# Side-chain substitutions in a minibinder against an archaeal methyltransferase domain

The target was a methyltransferase small domain-containing protein from Archaea.

Target sequence: MGIKNDLEIRLQKLQQQGNFKNYLEQYPTDASTAAYFLIEIYNDGNIGGRSVIDAGTGNGILACGSYLLGAESVTAFDIDPDAIETAKRNCGGVNFMVADVSEISGKYDTWIMNPPFGSVVKHSDRAFIDKAFETSMWIYSIGNAKARDFLRREFSARGDVFREEKVYITVPRIYRHHSYDRARIEAVIFGVRNHSF

Starting minibinder: MTELERLEAIADEHLFASLEVFQEHRRSMRELDERGRGLGEEARRLDREFDERAAVADRAFDEAEARVFEQRARIAAAQ

This is the structural model for those sequences.
């Protein structure tokens, strides 16, 4: 699709500009995967003319892509101020915020996330899911396929899962360990319609 | 709580533990990289420690997930 290729090229340029900082806080989303994910949301009718929120935006690749695809407004947040600083340099036109998920309020058409998981804050993944269901009609996530069963259970409890799709994410060669022997990490995309909206 | 719900909760705890091992490693490597030490012996030591911890955590998760799968199969066979 021509739109997907154009988006991918533009996102690749943004990714290259972010090479001064390493933002591997979560599973990395390369430009090709980001473009694919966003085009699927766009084809569902949930970007163009919509209010979009990108939760845990990192370097801003999903937020920037949403803006480029014609979202009416894009809000993007991350608790890491360095990530937000980089994201602002990569893309104008997005409302970037340094914020914890607990500080998010309001209503949005479309929530996009790559959920952060960690044992130190062992319910932080649920906090993102909870907030998505509090604020947004359409919820999309991309994340490690290892969490597929957990996410399906959490999403199905409060929404209609209309998309569950396996994809592969290319792992950057920034770090050397045996996990890098795998060329790609298996991820899962969810698309969910919120029951409460 | 049903037995399935109990097994699912156990698998979830192991899932989060496995993901945390990865997150802790990324934080440690980011710190080393910021200090210009991301390619040296210290980085290689941290990579080896990560591989060992990840393997343990991944096995525990796989075993717990297998218990969930077995229970789901048992329930289906009883219907």
């Amino acid at each position: 699709m021509g739109i997907k290729n154009d988006l991918e090229i533009r996102l690749q340029k943004l990714q290259q500009q972010g090479n001064f900082k390493n933002y591997l806080e979560q599973y990395p989303t390369d430009a090709s995967t980001a473009a694919y994910f966003l085009i699927e949301i766009y084809n569902d009718g949930n970007i163009g003319g919509r209010s979009v929120i990108d939760a845990g935006t990192g370097n801003g690749i999903l937020a920037c892509g949403s803006y480029l695809l014609g979202a009416e407004s894009v809000t993007a947040f991350d608790i890491d101020p360095d990530a937000i600083e980089t994201a602002k340099r990569n893309c104008g036109g997005v409302n970037f915020m340094v914020a914890d998920v607990s500080e998010i309020s309001g209503k949005y058409d479309t929530w996009i996330m790559n959920p952060p998981f960690g044992s130190v804050v062992k319910h932080s993944d649920r906090a993102f899911i909870d907030k998505a269901f509090e604020t947004s009609m359409w919820i999309y996530s991309i994340g490690n396929a290892k969490a597929r069963d957990f996410l399906r259970r959490e999403f199905s409890a409060r929404g209609d899962v209309f998309r569950e799709e396996k994809v592969y994410i290319t792992v950057p060669r920034i770090y050397r360990h045996h996990s890098y022997d795998r060329a790609r990490i298996e991820a899962v995309i969810f698309g969910v319609r919120n029951h409460s909206f | 709580m049903t037995e399935l719900e109990r097994l699912e909760a156990i698998a979830d705890e192991h899932l989060f533990a496995s993901l945390e091992v990865f997150q802790e490693h990324r934080r440690s490597m980011r710190e080393l990289d910021e200090r210009g030490r991301g390619l040296g012996e210290e980085a290689r030591r941290l990579d080896r420690e990560f591989d060992e911890r990840a393997a343990v955590a991944d096995r525990a998760f796989d075993e717990a997930e297998a218990r969930v799968f077995e229970q789901r199969a048992r329930i289906a066979a009883a219907q």

All structures and binding changes described here were computed by a model, and none was measured.

## Contacts along the two binder helices

The first trial combined F50S and R72K in the binder's second helix. In the starting design, which served as the parent, F50 rested against target H177, while R72 formed a salt bridge with target D149 near the positively charged target R153. The substitutions sharply lowered predicted affinity, and the variant could not be placed reliably on the target. Losing the aromatic ring or shortening the basic side chain could each have been responsible.

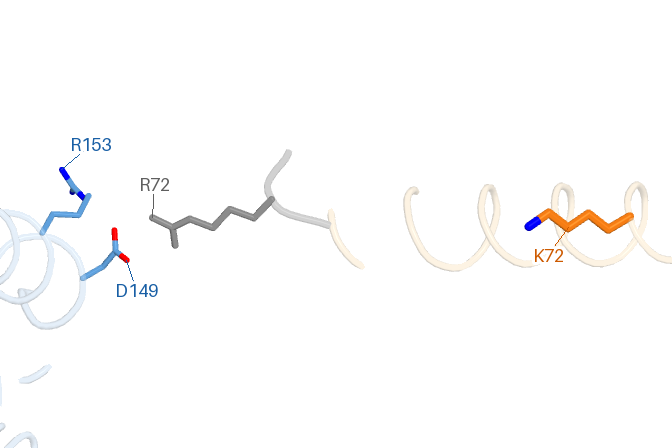
R72K laid onto the parent's pose near target D149 and R153, with the old side chain in gray, the new one in orange and target residues in blue. Each close-up shows one of several predicted models, with close polar atoms joined by dashes; the text goes by what most predictions agree on, which may be fewer bonds.

The second trial introduced E8Q and D47K, replacing acids that lay against target R153 and H177, respectively. Scored against the parent, the variant was predicted to bind worse. Its position was uncertain, but both substitutions made the binder more positive, which may have suited this arginine-rich target surface poorly.

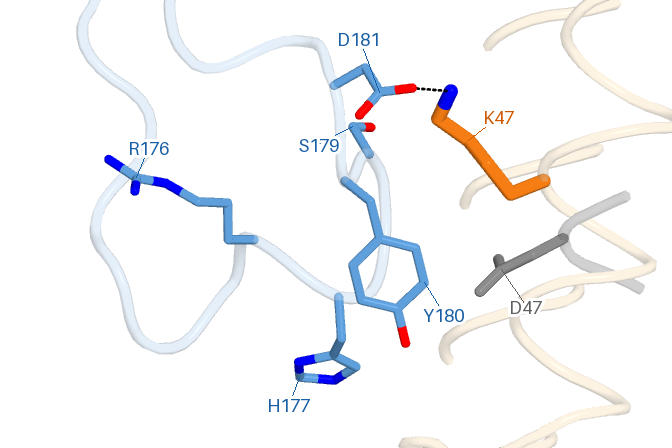
D47K with target R176, H177, S179, Y180 and D181.

The third trial paired R26I with G40E. Binder R26, in the first helix, donated a hydrogen bond to the backbone of target E25, whereas G40, in the second, had no persistent partner. In the model, the variant engaged the target far less strongly than the parent did. No dependable arrangement emerged. Isoleucine's side chain cannot supply that bond, although an effect of G40E could not be excluded.

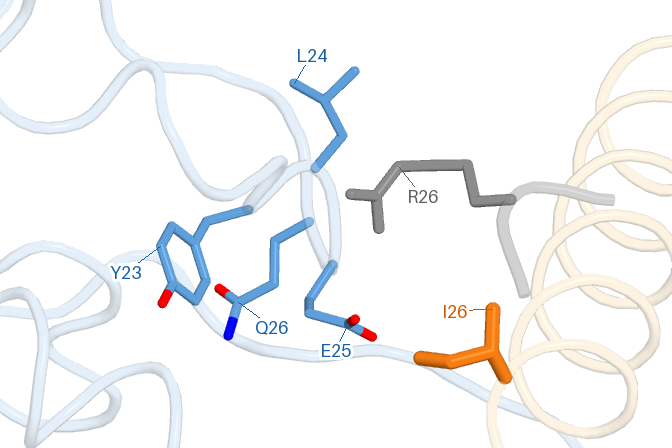
R26I laid onto the parent's pose beside target Y23, L24, E25 and Q26.

In the fourth trial, R26L alone replaced the same donor to the target E25 backbone. With leucine present, the binder's predicted hold loosened greatly, and its placement was unresolved. This parent probably relied on arginine's long, polar side chain to secure that target loop.

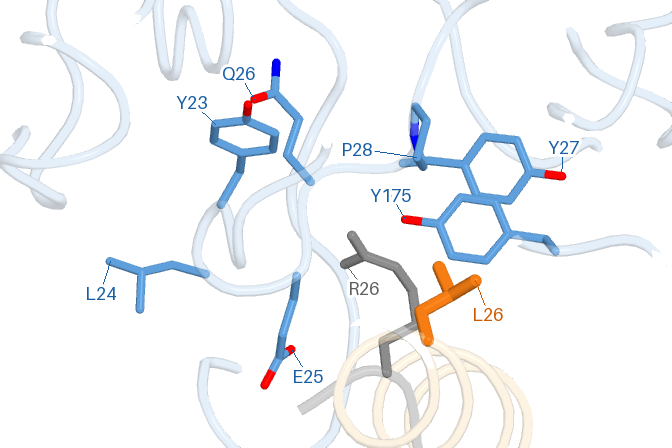
R26L with target residues Y23 to P28 and Y175.

The fifth trial made L15F and L19Q in the first helix, where L15 nestled against target K146, A147 and F150, and L19 against target F117. Together they caused a large fall in computed affinity, leaving no trustworthy picture of the new contacts. Phenylalanine may have crowded a site fitted to leucine, or glutamine may have placed a polar amide on a nonpolar surface.

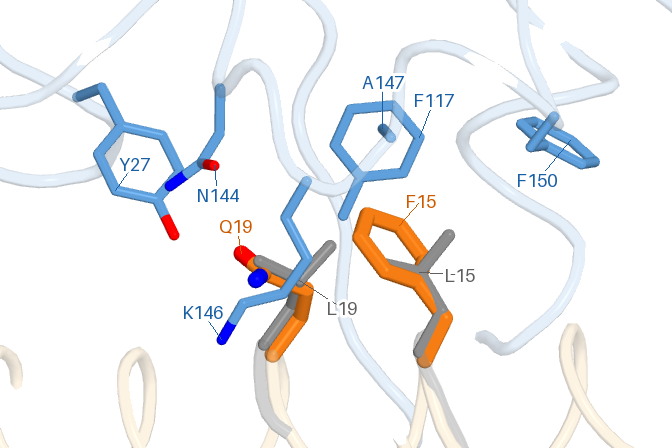
L15F and L19Q laid onto the parent's pose among target F117, K146, A147 and F150.

The sixth trial, R72E, reversed the charge of the binder residue that paired with target D149 near target R153. Predicted binding was judged far worse than the parent's. Although the complex could not be modelled with confidence, the result suggested that exchanging attraction to target D149 for repulsion outweighed any benefit from an acid near target R153.

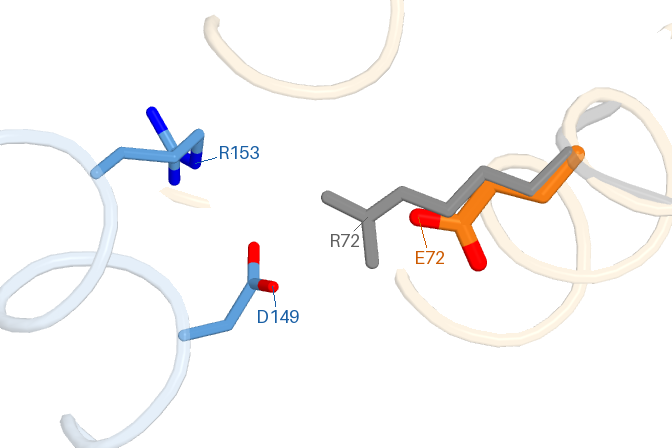
R72E laid onto the parent's pose beside target D149 and R153.

The seventh trial combined L19R, at the contact with target F117, and D51H, at a second-helix residue that lay against target H178 and hydrogen-bonded to it. The variant was predicted to engage the target much less strongly than the parent, and it had no well-defined orientation. Burying a charge and disturbing the hydrogen bond were both plausible causes.

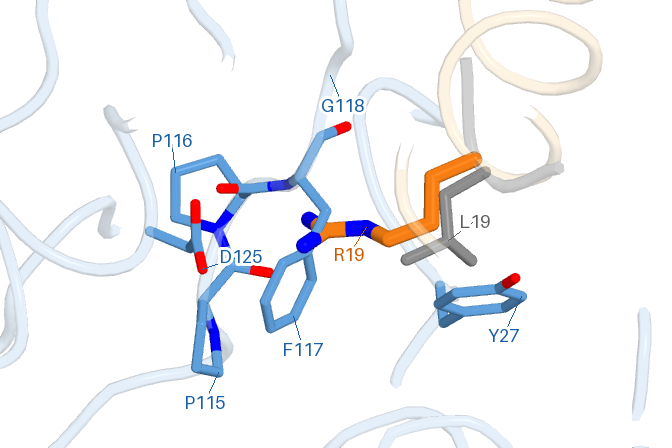
L19R laid onto the parent's pose near target Y27, F117, G118 and D125.

## The connecting loop and the flanking helices

The eighth trial placed R37P in the loop between the binder's helices, where arginine made no lasting contact with the target. With proline present, the modelled hold tightened. Proline had no steady partner either, but the binder shifted and its Q23 lost a hydrogen bond to the target E25 backbone. These contacts did not explain the gain, though proline's restricted backbone may have stiffened the turn. The R37P variant became the parent.

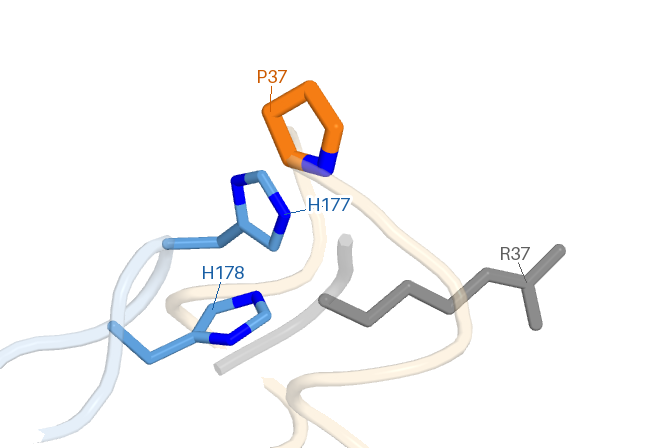
R37P near target H177 and H178, with the previous binder laid onto the new pose.

The ninth trial, F61L, altered a second-helix residue that leaned on target K146. It lowered predicted affinity steeply, and no reliable complex was obtained. Leucine is also hydrophobic, so the size or flat face of the ring probably mattered, whether in covering the lysine's carbon chain or in supporting the binder's own helices.

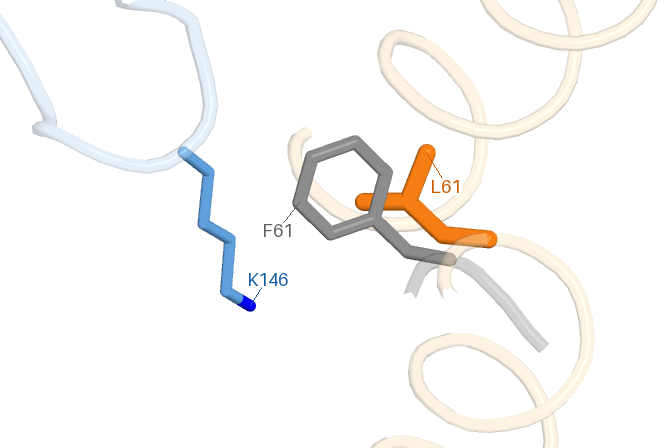
F61L beside target K146.

The tenth trial joined E8L and D33E, near opposite ends of the first helix. In this parent, E8 lay against target R153 and formed a salt bridge with it, close to the like-charged target D149. Binder D33 rested on target Y175 and paired with target R176. The variant's computed binding was judged worse than the parent's. L8 still touched target R153 but could not pair with its charge, and E33 only grazed target I174. The binder also moved, bringing its E65 near target D149. Either lost salt bridge, or this new repulsion, could have contributed.

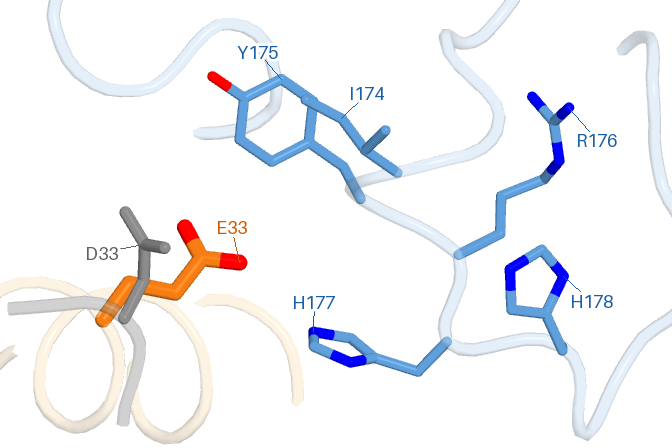
D33E beside target residues I174 to H178.

The eleventh trial tested D12W and Q23N in the first helix. D12 formed a salt bridge with target R153, and Q23 now only brushed target E25 and F117. In the model, the variant engaged the target far less strongly than the parent, and its contacts could not be assigned. Trading a charge pair for a bulky indole seemed the likelier cause, but neither substitution was tested alone.

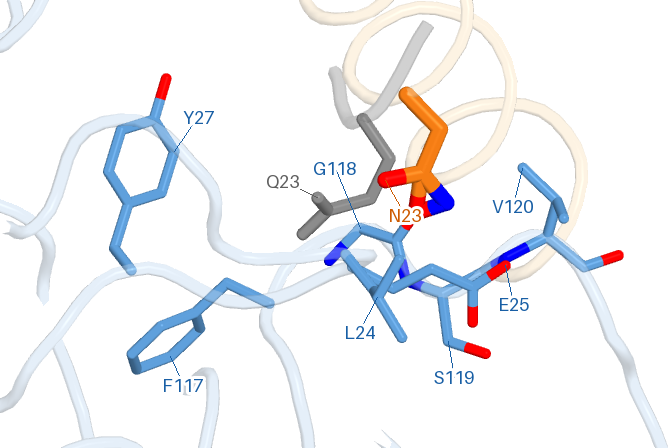
Q23N with target L24, E25, Y27 and residues F117 to V120.

The twelfth trial, E8D, shortened the binder acid that met target R153 by one methylene group. With aspartate there, the predicted hold loosened greatly, and the bound geometry was uncertain. Because the charge was unchanged, shorter reach or aspartate's lower helix propensity was the likely explanation.

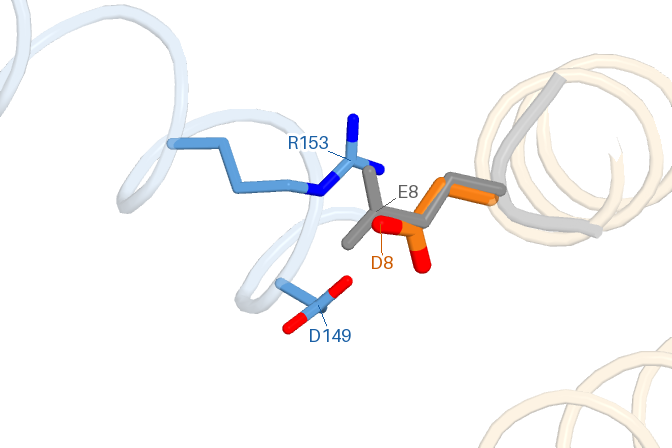
E8D laid onto the parent's pose near target D149 and R153.

## The target's N-terminal loop and the surface around K146

The thirteenth trial combined R26I with D47E. Binder R26 now lay along target L24 and hydrogen-bonded to its backbone, while D47 had no regular partner. The pair reduced computed affinity by a wide margin. No credible placement was found, but the result agreed with the earlier R26 variants in suggesting that a branched hydrocarbon was a poor replacement for an arginine bonded to the target backbone.

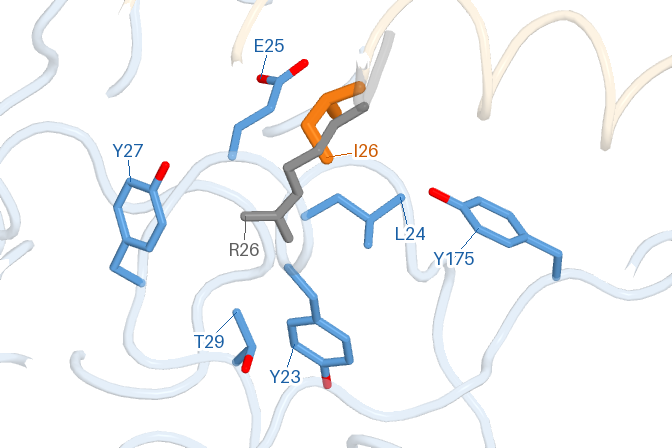
R26I laid onto the parent's pose near target L24, E25, Y27 and Y175.

The fourteenth trial made R30A and F61I, at the binder's salt bridge with target E25 and its aromatic contact with target K146. Against the parent, predicted binding was judged far worse, and the new interface remained undefined. The earlier F61L result made loss of the ring a plausible cause, though removing the salt bridge may also have mattered.

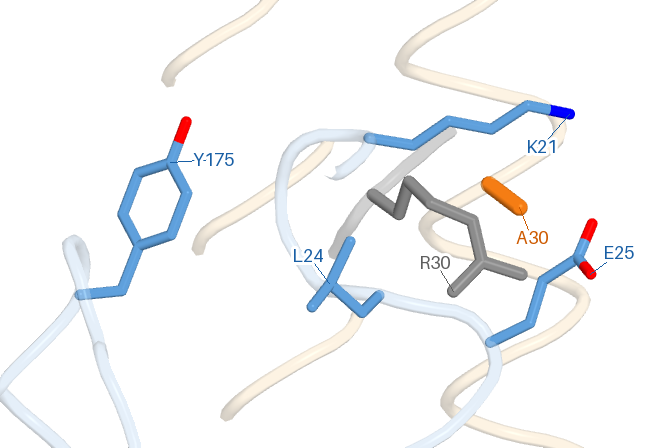
R30A with target K21, L24, E25 and Y175.

The fifteenth trial, F22E, replaced a first-helix ring that sat against target Y27 and I185. The variant was predicted to engage the target far more strongly than the parent did. E22 formed a hydrogen bond with target N144 and a salt bridge with target K146. Elsewhere, binder R30 settled against target L24, while the backbone of binder D33 hydrogen-bonded to target R176 and binder P37 touched the same arginine. Glutamate probably succeeded by satisfying polar groups that phenylalanine could not. F22E was carried forward with R37P.

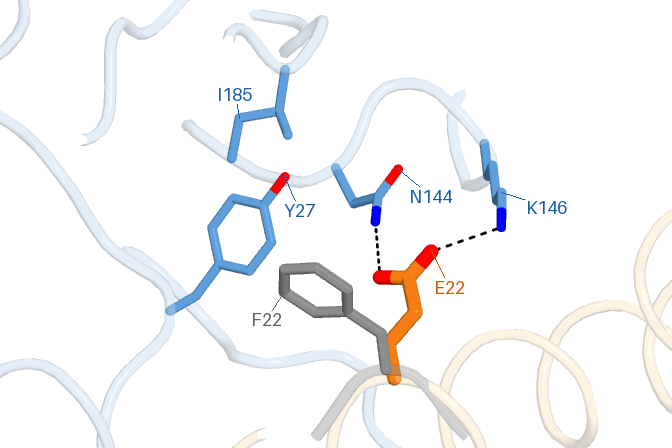
F22E among target Y27, N144, K146 and I185.

The sixteenth trial introduced G38Q and E65M. Binder G38 lay in the loop without a stable target contact, and E65, in the second helix, only just reached target D149. With both substitutions present, the modelled hold tightened. Q38 remained unengaged, whereas M65 lay against target D149. Binder L19 gained contact with target G118, and binder P37 lost its contact with target R176. Replacing an acid beside another acid with a neutral, flexible side chain may have helped, although an effect of the loop substitution could not be separated. This variant became the parent.

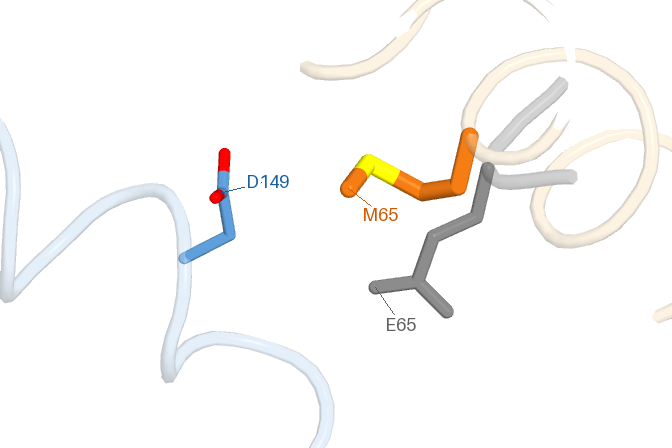
E65M beside target D149.

The seventeenth trial was R26M. In this parent, R26 made only glancing contact with target L24, Y27 and Y175. The substitution left predicted affinity essentially unchanged. M26 rested on target Y27, while binder L19 lost contact with target G118. Arginine was perhaps dispensable because its bond to the target backbone had already gone, or unbranched methionine may have fitted better than leucine and isoleucine had. The parent was retained.

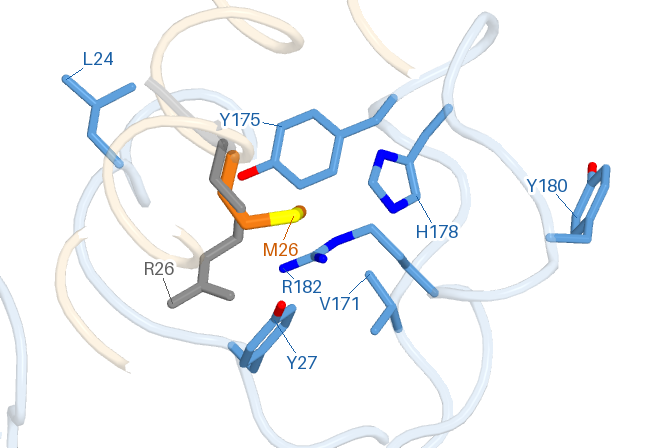
R26M with target L24, Y27, Y175 and Y180.

The eighteenth trial paired L19Q with M29F in the first helix. L19 was surrounded by target F117, G118, N144 and K146, and M29 lay against target Y180. Computed binding was judged far worse than the parent's. Q19 scarcely reached target A147, and F29 met target H177 instead. As the binder shifted, its E22 lost both polar bonds, its D33 left target Y175, and its E8 approached the like-charged target D149. Disturbed packing at either substituted position may thus have pulled other contacts out of register.

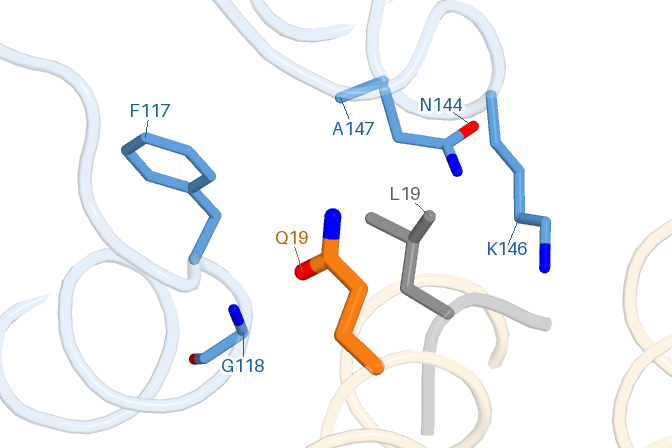
L19Q among target F117, G118, N144, K146 and A147.

## The interface as a whole

The highest-ranked design came from the sixteenth trial and carried F22E, R37P, G38Q and E65M. It was predicted to bind far better than the starting design, and its interface was modelled with confidence.

Its sequence: MTELERLEAIADEHLFASLEVEQEHRRSMRELDERGPQLGEEARRLDREFDERAAVADRAFDEAMARVFEQRARIAAAQ

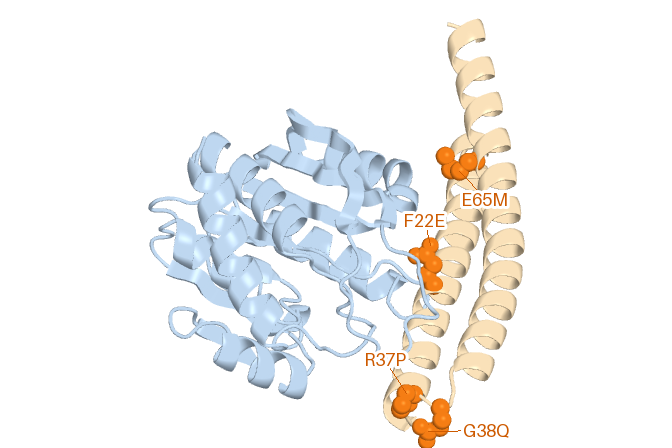
The whole final complex, with the target in pale blue, the binder in pale orange and the side chains that differ from the start as orange spheres.

The predictions favored a hydrophobic center on the first helix, with binder L15 and F16 against target F150 and binder L19 against target F117. Every variant with a polar residue at position 19 fared poorly, although each carried a second substitution. Beside this patch, target K146 was best served by oxygen-bearing partners: binder S18, D58 and E22, the last also reaching target N144.

Around that center, the favored design placed E8 and D12 at target R153, and R72 and a neutral M65 at target D149. Binder M29, R30 and D33 met the target loop from Y175 to Y180. Proline was preferred at binder position 37 and phenylalanine at 61, although neither made a steady target contact in the final complex.

The predictions argued against an acid at binder position 72, a shorter acid at 8 and a smaller aliphatic residue at 61. They also disfavored branched hydrophobic residues at 26, at least while arginine there bonded to the target backbone.